Substitutions in a 70-residue minibinder against an archaeal metallopeptidase

Target metallopeptidase sequence: MVIAYEPAPDVKRRLVELIAEQGFANVDPSKIYCFRSRGSKSERILARIWSFPKIWQMALFMPPRYVIEVLSERYDKLSKERQDNVLIHELKHIPKKFSGGLRTHHKENPKHLQK

Starting binder sequence: DEADEEDYPPGSIPRKKFRFKSNGIMPALLKELKEEAIENGSASQAILDLMDYLIARLKRIAAELEEELQ

Co-folded model of the target and the binder:
């Protein structure tokens, strides 16, 4: 099974709004990229966050960037409120310094996302 | 993310399986970054050429891996 990725401009627009509304002052929206995936085998994961790897940053002379992937099969079925909560959860993985790392302490259990 | 642990095949621990799963999203990201750099004039031709090389190689690796898994 091939995982297919495509840009998700609808998710990007909502993410930019949430960054402003929820006070993620550390997050530069122009350095966040949003994709939708299809064909994932995961039965529990609604979204993922990826960092642009450090070695690529050095090789291409690029500052840190992040990618938020929504897993279309599950994410698209959520209410708008739940979709927002998923995106907010992913934003919390971004360090305050916007360093290109990811916070390793996370709550990706769907029970947390459903409240 | 729990996907790393669930993706290991039986009887073998591929050292680079997680790299190949992320490889599909990495070429897509690099394509977007290249388009931005062109629009903004923010990257040298050498950097743009390197990005093209990486995009092509990562796509080729992902396609070869897919053929082997089918």
């Amino acid at each position: 099974m091939v995982i297919a990725y495509e840009p998700a401009p609808d998710v990007k627009r909502r993410l930019v709004e949430l960054i402003a509304e929820q006070g993620f002052a550390n997050v530069d929206p122009s350095k966040i990229y949003c994709f939708r995936s299809r064909g994932s085998k995961s039965e529990r994961i609604l979204a993922r966050i990826w960092s642009f790897p450090k070695i690529w940053q050095m090789a291409l002379f690029m500052p840190p960037r992040y990618v938020i992937e929504v897993l279309s099969e599950r994410y698209d079925k959520l209410s708008k409120e739940r979709q927002d909560n998923v995106l907010i959860h992913e934003l919390k993985h971004i360090p305050k310094k916007f360093s290109g790392g990811l916070r390793t302490h996370h709550k990706e259990n769907p029970k947390h996302l459903q409240k | 993310d729990e996907a790393d642990e669930e993706d290991y095949p039986p009887g073998s621990i591929p050292r680079k399986k997680f790299r190949f799963k992320s490889n599909g999203i990495m070429p897509a990201l690099l394509k977007e970054l290249k388009e931005e750099a062109i629009e903004n004039g923010s990257a040298s031709q050498a950097i743009l050429d390197l990005m093209d090389y990486l995009i092509a190689r990562l796509k080729r690796i992902a396609a070869e891996l897919e053929e082997e898994l089918q």

The site on the target spanned strands bearing Y5, Y33, F35, I49, W50 and V67, a stretch of loop and helix containing F52, W56, L60 and M62, the N-terminus, and a region around H93 and L102. The binder had an N-terminal loop and two helices. All structures and effects on binding described here came from computation, and none was tested experimentally. Each mutant was compared with the parent sequence, meaning the best design up to that point. All substitutions were in the binder, and target residues are labelled as such.

The first mutant combined K21R in helix 1 with L50V and L58I in helix 2, and the modelled interaction became weaker. The substitutions preserved charge or hydrophobicity, although β-branched valine and isoleucine generally suit helices less than leucine does. Neither sequence could be placed reliably on the target, so contacts offered no explanation.

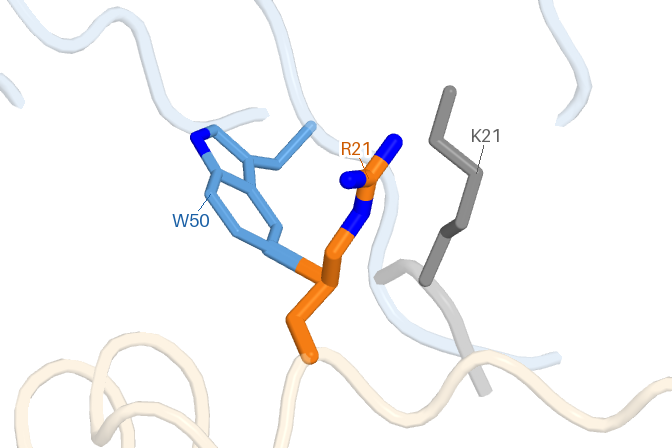
K21R near target W50, with the old side chain in gray, the new one in orange and the target residue in blue. Dashes in these pictures mark polar contacts in a single prediction; a bond that most other predictions lack is treated as absent in the text.

A mutant carrying A3M in the loop and G24I and L29Y in helix 1 was inferior by the score. All three side chains grew, but the binding mode remained uncertain and no cause could be assigned. The starting design stayed as the parent sequence.

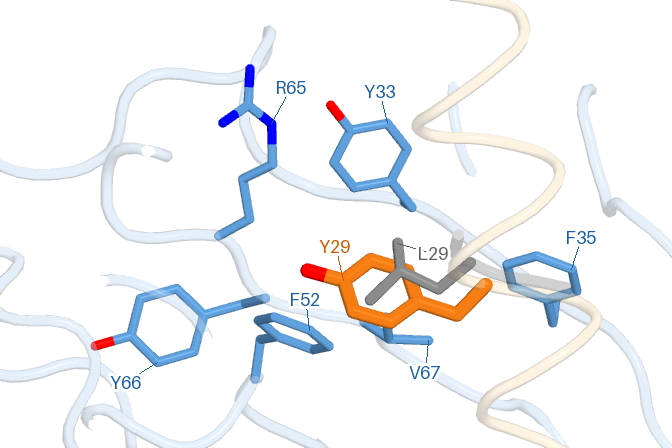
L29Y with target Y33, F35, F52, R65, Y66 and V67.

D4R and E32V together strengthened the modelled interaction. The binder now adopted a defined position, with V32 in helix 1 resting against target Y33 and F35 and loop residue R4 grazing target H93. A small hydrocarbon probably suited those aromatic rings better than a carboxylate, though its effect was not isolated. Both substitutions were carried forward.

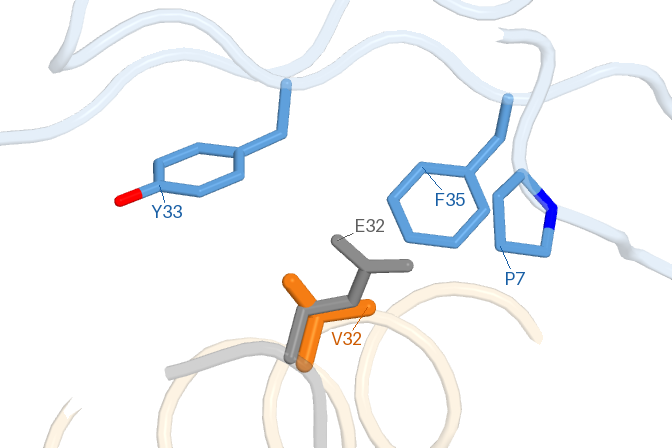
E32V with target P7, Y33 and F35.

With D1M, S22N and G24L, the modelled interaction became much stronger. The binder shifted, and its first residue left target T104 to form a main-chain hydrogen bond with the strand at target I49. In helix 1, L24 packed against target Y5, which glycine had only brushed, while N22 lay against target W50 as serine had. Binder E2 and L50 gained contacts with target H93 and A59, respectively, whereas some packing on target P53 and F35 was lost. Leucine plausibly both covered the tyrosine and steadied the helix. All three substitutions entered the parent sequence.

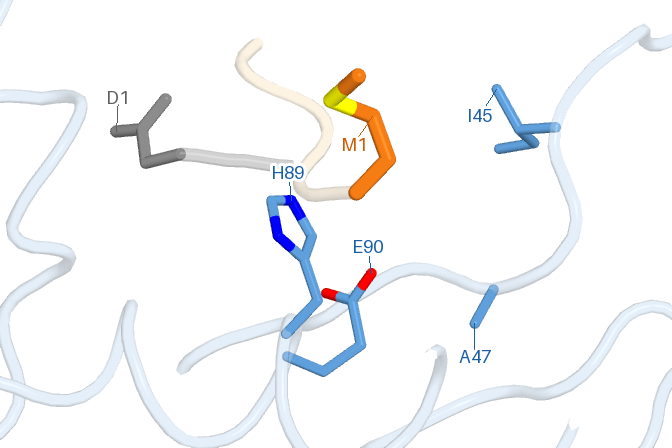
D1M with target I45, A47, H89 and E90, the old binder overlaid on the new pose.

E6Q left the modelled interaction essentially unchanged. Neither glutamate nor glutamine at this loop position made lasting contact with the target, which may be why removing the charge mattered little. Binder E2 picked up a contact with target L102, but the substitution was not retained.

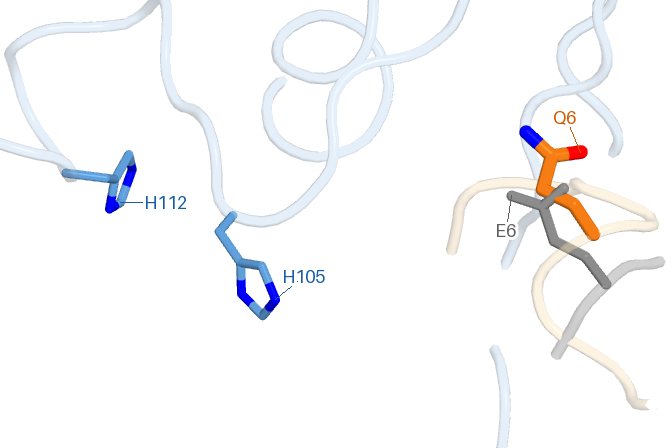
E6Q with target H105 and H112.

The L33F mutant was far inferior by the score. In helix 1, phenylalanine met the same target residues as leucine: Y33, F52, M62 and R65. Elsewhere, however, binder E2, I25 and M51 lost their respective contacts with target H93, E69 and M62. The pocket apparently fitted leucine, and a larger, rigid ring may have pushed the surrounding interface apart.

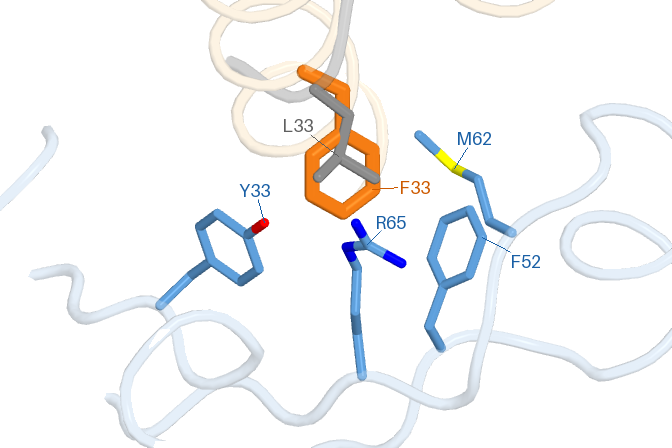
L33F among target Y33, F52, M62 and R65.

I25N made the modelled interaction much weaker. The isoleucine had reached from helix 1 to target Y5, W50, V67 and E69, all on strands, and the mutant had no dependable placement. Burying a polar amide against this largely hydrophobic surface was probably unfavorable.

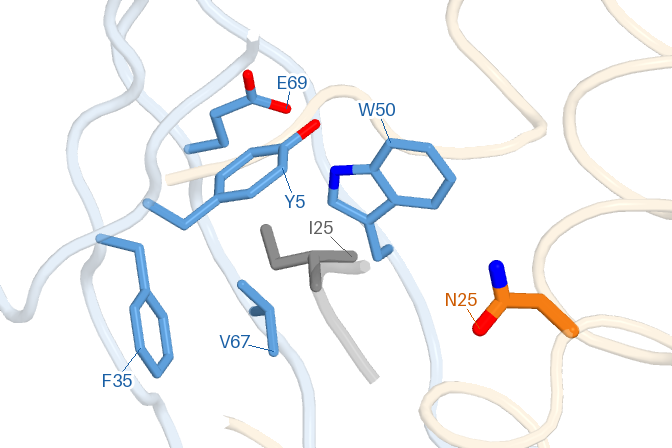
I25N overlaid on the earlier pose, with target Y5, F35, W50, V67 and E69.

Pairing F20H with L33K greatly weakened the modelled interaction. Binder F20 had covered target M1 and I3, and L33 had occupied the pocket beside target Y33 and F52. With both helix 1 positions made polar, the binder no longer settled convincingly on the target. A charge in the pocket was a likely liability, but either substitution could have contributed.

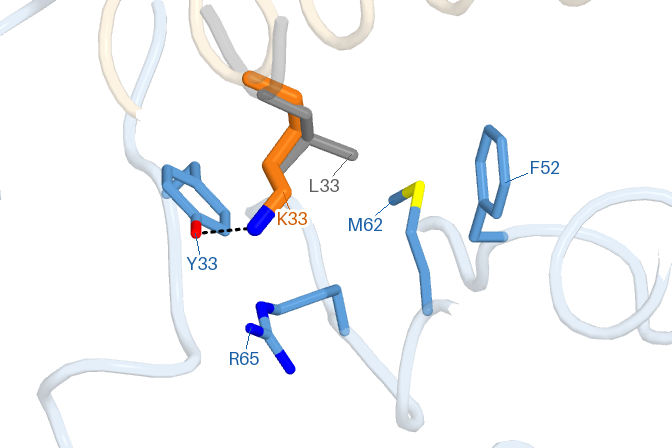
L33K among target Y33, F52, M62 and R65.

The mutant with R4N and K17S proved markedly inferior by the score. R4 had lightly touched target T104, and K17 in helix 1 had lain against target M1; neither shorter replacement kept a stable contact. The binder moved, and K21 came away from target I3 and W50, although binder N23 and E66 gained contacts with target W50 and V2, respectively. The reach or charge of the basic side chains may have helped orient the binder.

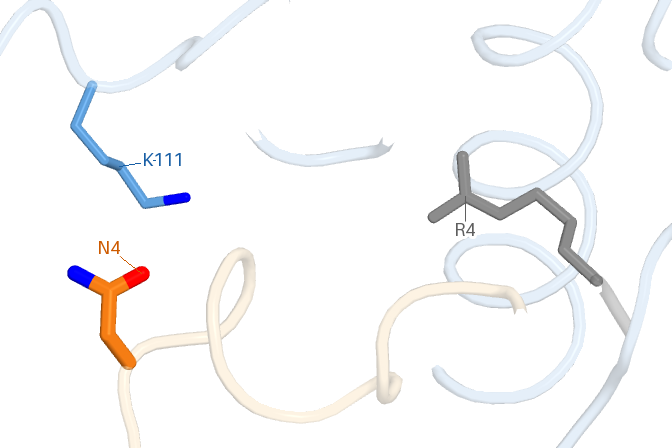
R4N with target K111, the old binder overlaid on the new pose.

L58N, in helix 2, gave a stronger modelled interaction. Asparagine lay against target W56 just as leucine had, while binder M26 regained target P53 and binder E2 lost target H93. These small changes did not clearly explain the gain, but the position evidently did not need a large hydrophobic side chain. This mutant became the parent sequence.

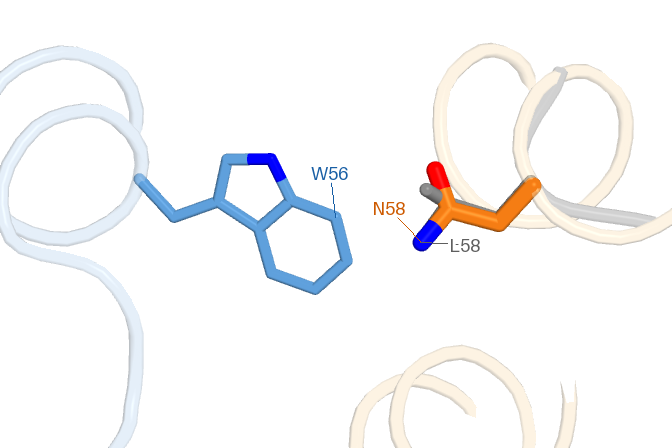
L58N beside target W56.

After the reversion L24G, the modelled interaction was far weaker. Packing against target Y5 dwindled to a glancing contact and the binder shifted. Its L29 and V32 reached target F35, but F18 lost target W50 and K21 lost target I3. This single substitution isolated the value of L24 and suggested that it helped hold helix 1 in register.

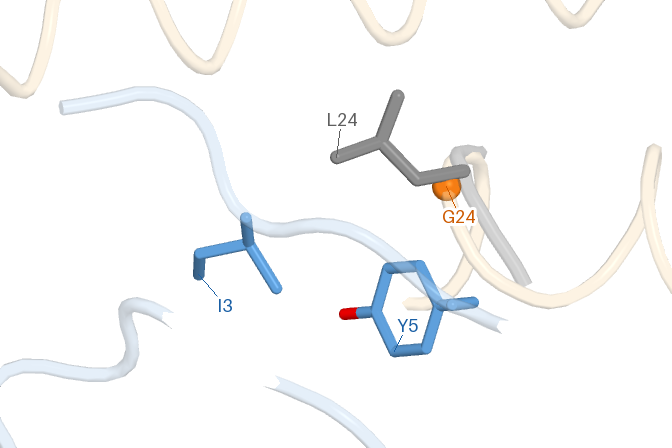
L24G with target I3 and Y5.

Combining L24G with E66N produced a mutant that was far inferior by the score. The binder again moved, loosening its hold on target Y5, W50 and I3. In helix 2, N66 lacked even the faint contact that glutamate had made with target M1, and it did not compensate for the missing leucine.

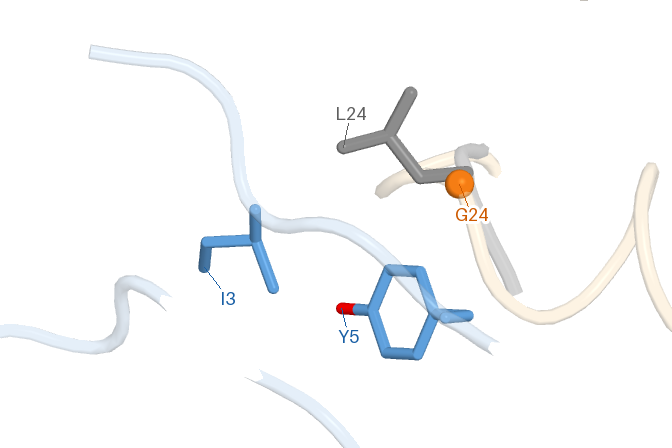
L24G in the double mutant, with target I3 and Y5.

The combination of E2A and E66N was superior by the score. Whereas E2 had no persistent partner, A2 nestled against target H93 and L102. Its neighbors also engaged: A3 formed a main-chain hydrogen bond with target I49 and touched target W50, and R4 met target L102. N66 now packed against target M1 and hydrogen-bonded to its backbone. A small, neutral residue may have let the loop lie closer to the strand, although the two effects were not separated. Both substitutions were kept.

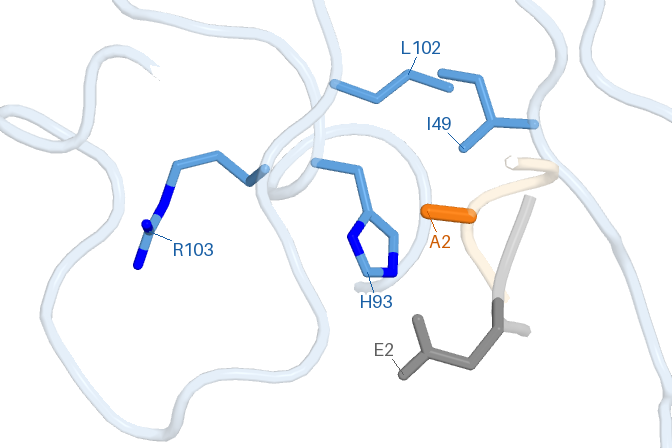
E2A with target I49, H93, L102 and R103, the old binder overlaid on the new pose.

The modelled interaction weakened with F20R and L50Y. Arginine gave up the phenylalanine's packing on target M1 and I3, and tyrosine kept target L60 but lost target A59. Binder K17 also left target M1, and N66 lost its hydrogen bond there. New salt bridges from binder K21 to target E43 and E69 apparently could not offset these losses.

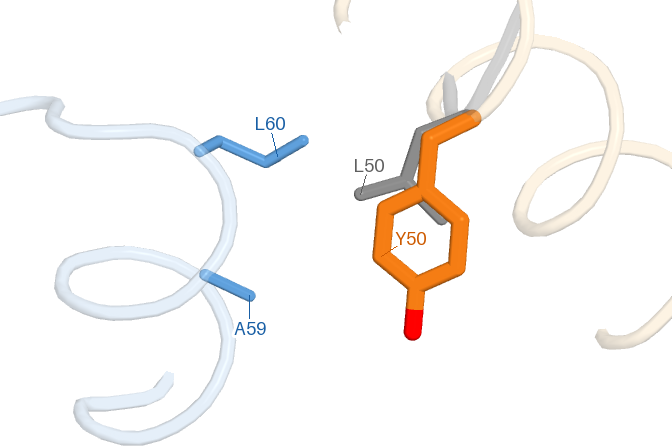
L50Y with target A59 and L60.

L24F together with L69I led to a much weaker modelled interaction. L24 had rested on target Y5, while L69, at the end of helix 2, had only skimmed target M1. The mutant could not be positioned with confidence. Excess bulk at position 24 seemed the likelier cause, but L69I was not tested alone.

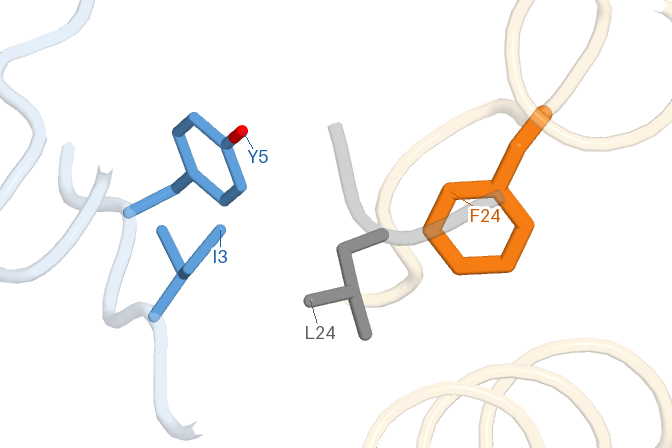
L24F overlaid on the earlier pose, with target I3 and Y5.

A mutant bearing F18Y, N66Y and Q70V was inferior by the score. Y18 kept target W50 and added target R48, Y66 preserved the contacts with target M1, and V70 lost only a marginal one there. Binder K21 gained a salt bridge with target E43. The likelier cost was indirect, since binder M1 lost its packing on target I45 and its main-chain hydrogen bonds with target A47 and I49.

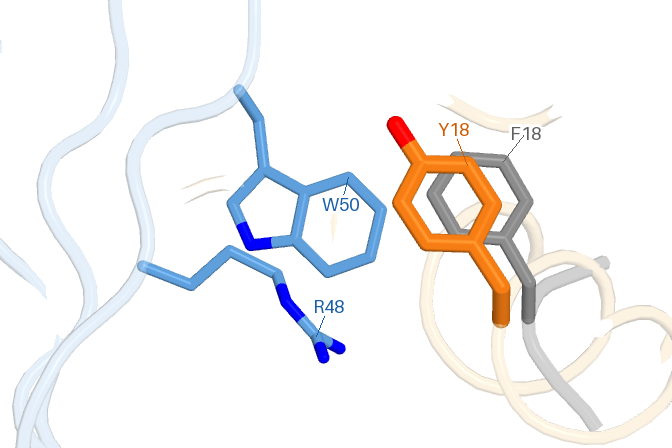
F18Y with target R48 and W50.

Introducing D7T, L30E and I47M sharply weakened the modelled interaction, leaving no reliable binding mode. Loop residue D7 had made no lasting contact, but L30 in helix 1 had lain against target F52 and W56, and I47 in helix 2 against target L60 and F61. A carboxylate facing two aromatic rings was the most plausible problem, although the other substitutions could not be excluded.

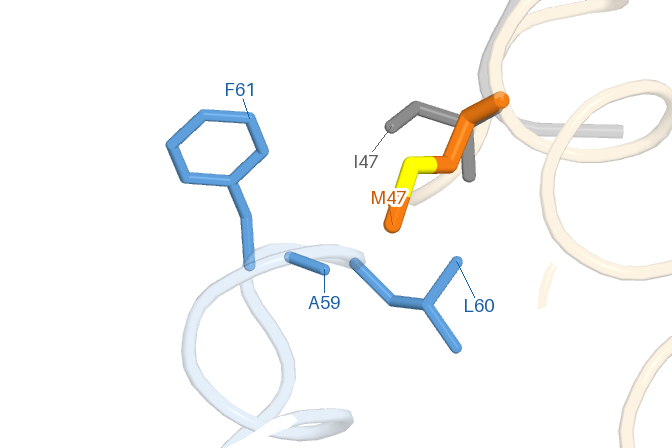
I47M overlaid on the earlier pose, with target A59, L60 and F61.

The best design overall was the one produced by E2A and E66N, which also carried D1M, D4R, S22N, G24L, E32V and L58N. It was far superior to the start by the score, and its interface was predicted with confidence.

Final binder sequence: MAAREEDYPPGSIPRKKFRFKNNLIMPALLKVLKEEAIENGSASQAILDLMDYLIARNKRIAAELNEELQ

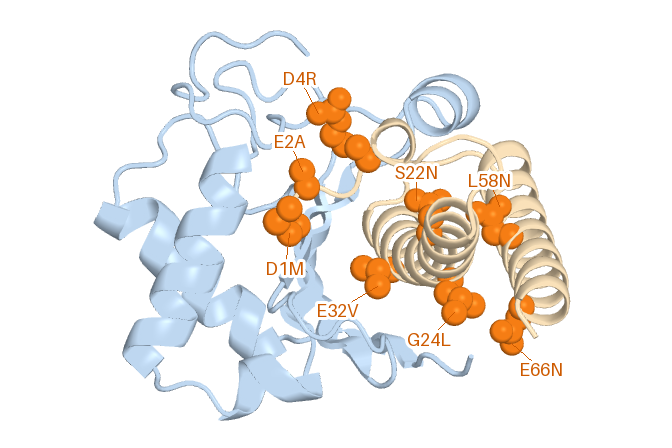
The final complex, with the target in pale blue, the binder in pale orange and side chains that differ from the start as orange spheres.

Taken together, the predictions favored a binder whose first helix presented aliphatic side chains to the target's aromatic surface: L24 on target Y5, I25 on target W50 and V67, and L33 between target Y33, F52 and M62. Single substitutions supported each of these. Combined substitutions pointed, less directly, to hydrophobic residues at binder positions 20, 30 and 32, and at positions 47 and 50 against target L60. Around this core, the predictions favored an N-terminal loop with fewer acidic residues and a small side chain at position 2, its backbone paired with target A47 and I49. Asparagine suited position 58 beside target W56 and position 66 beside target M1. The changes to avoid, according to the predictions, were polar or charged residues on the hydrophobic face, glycine at position 24, and phenylalanine at position 33 and probably 24. Mutants that gained salt bridges while giving up packing and backbone hydrogen bonds were also disfavored.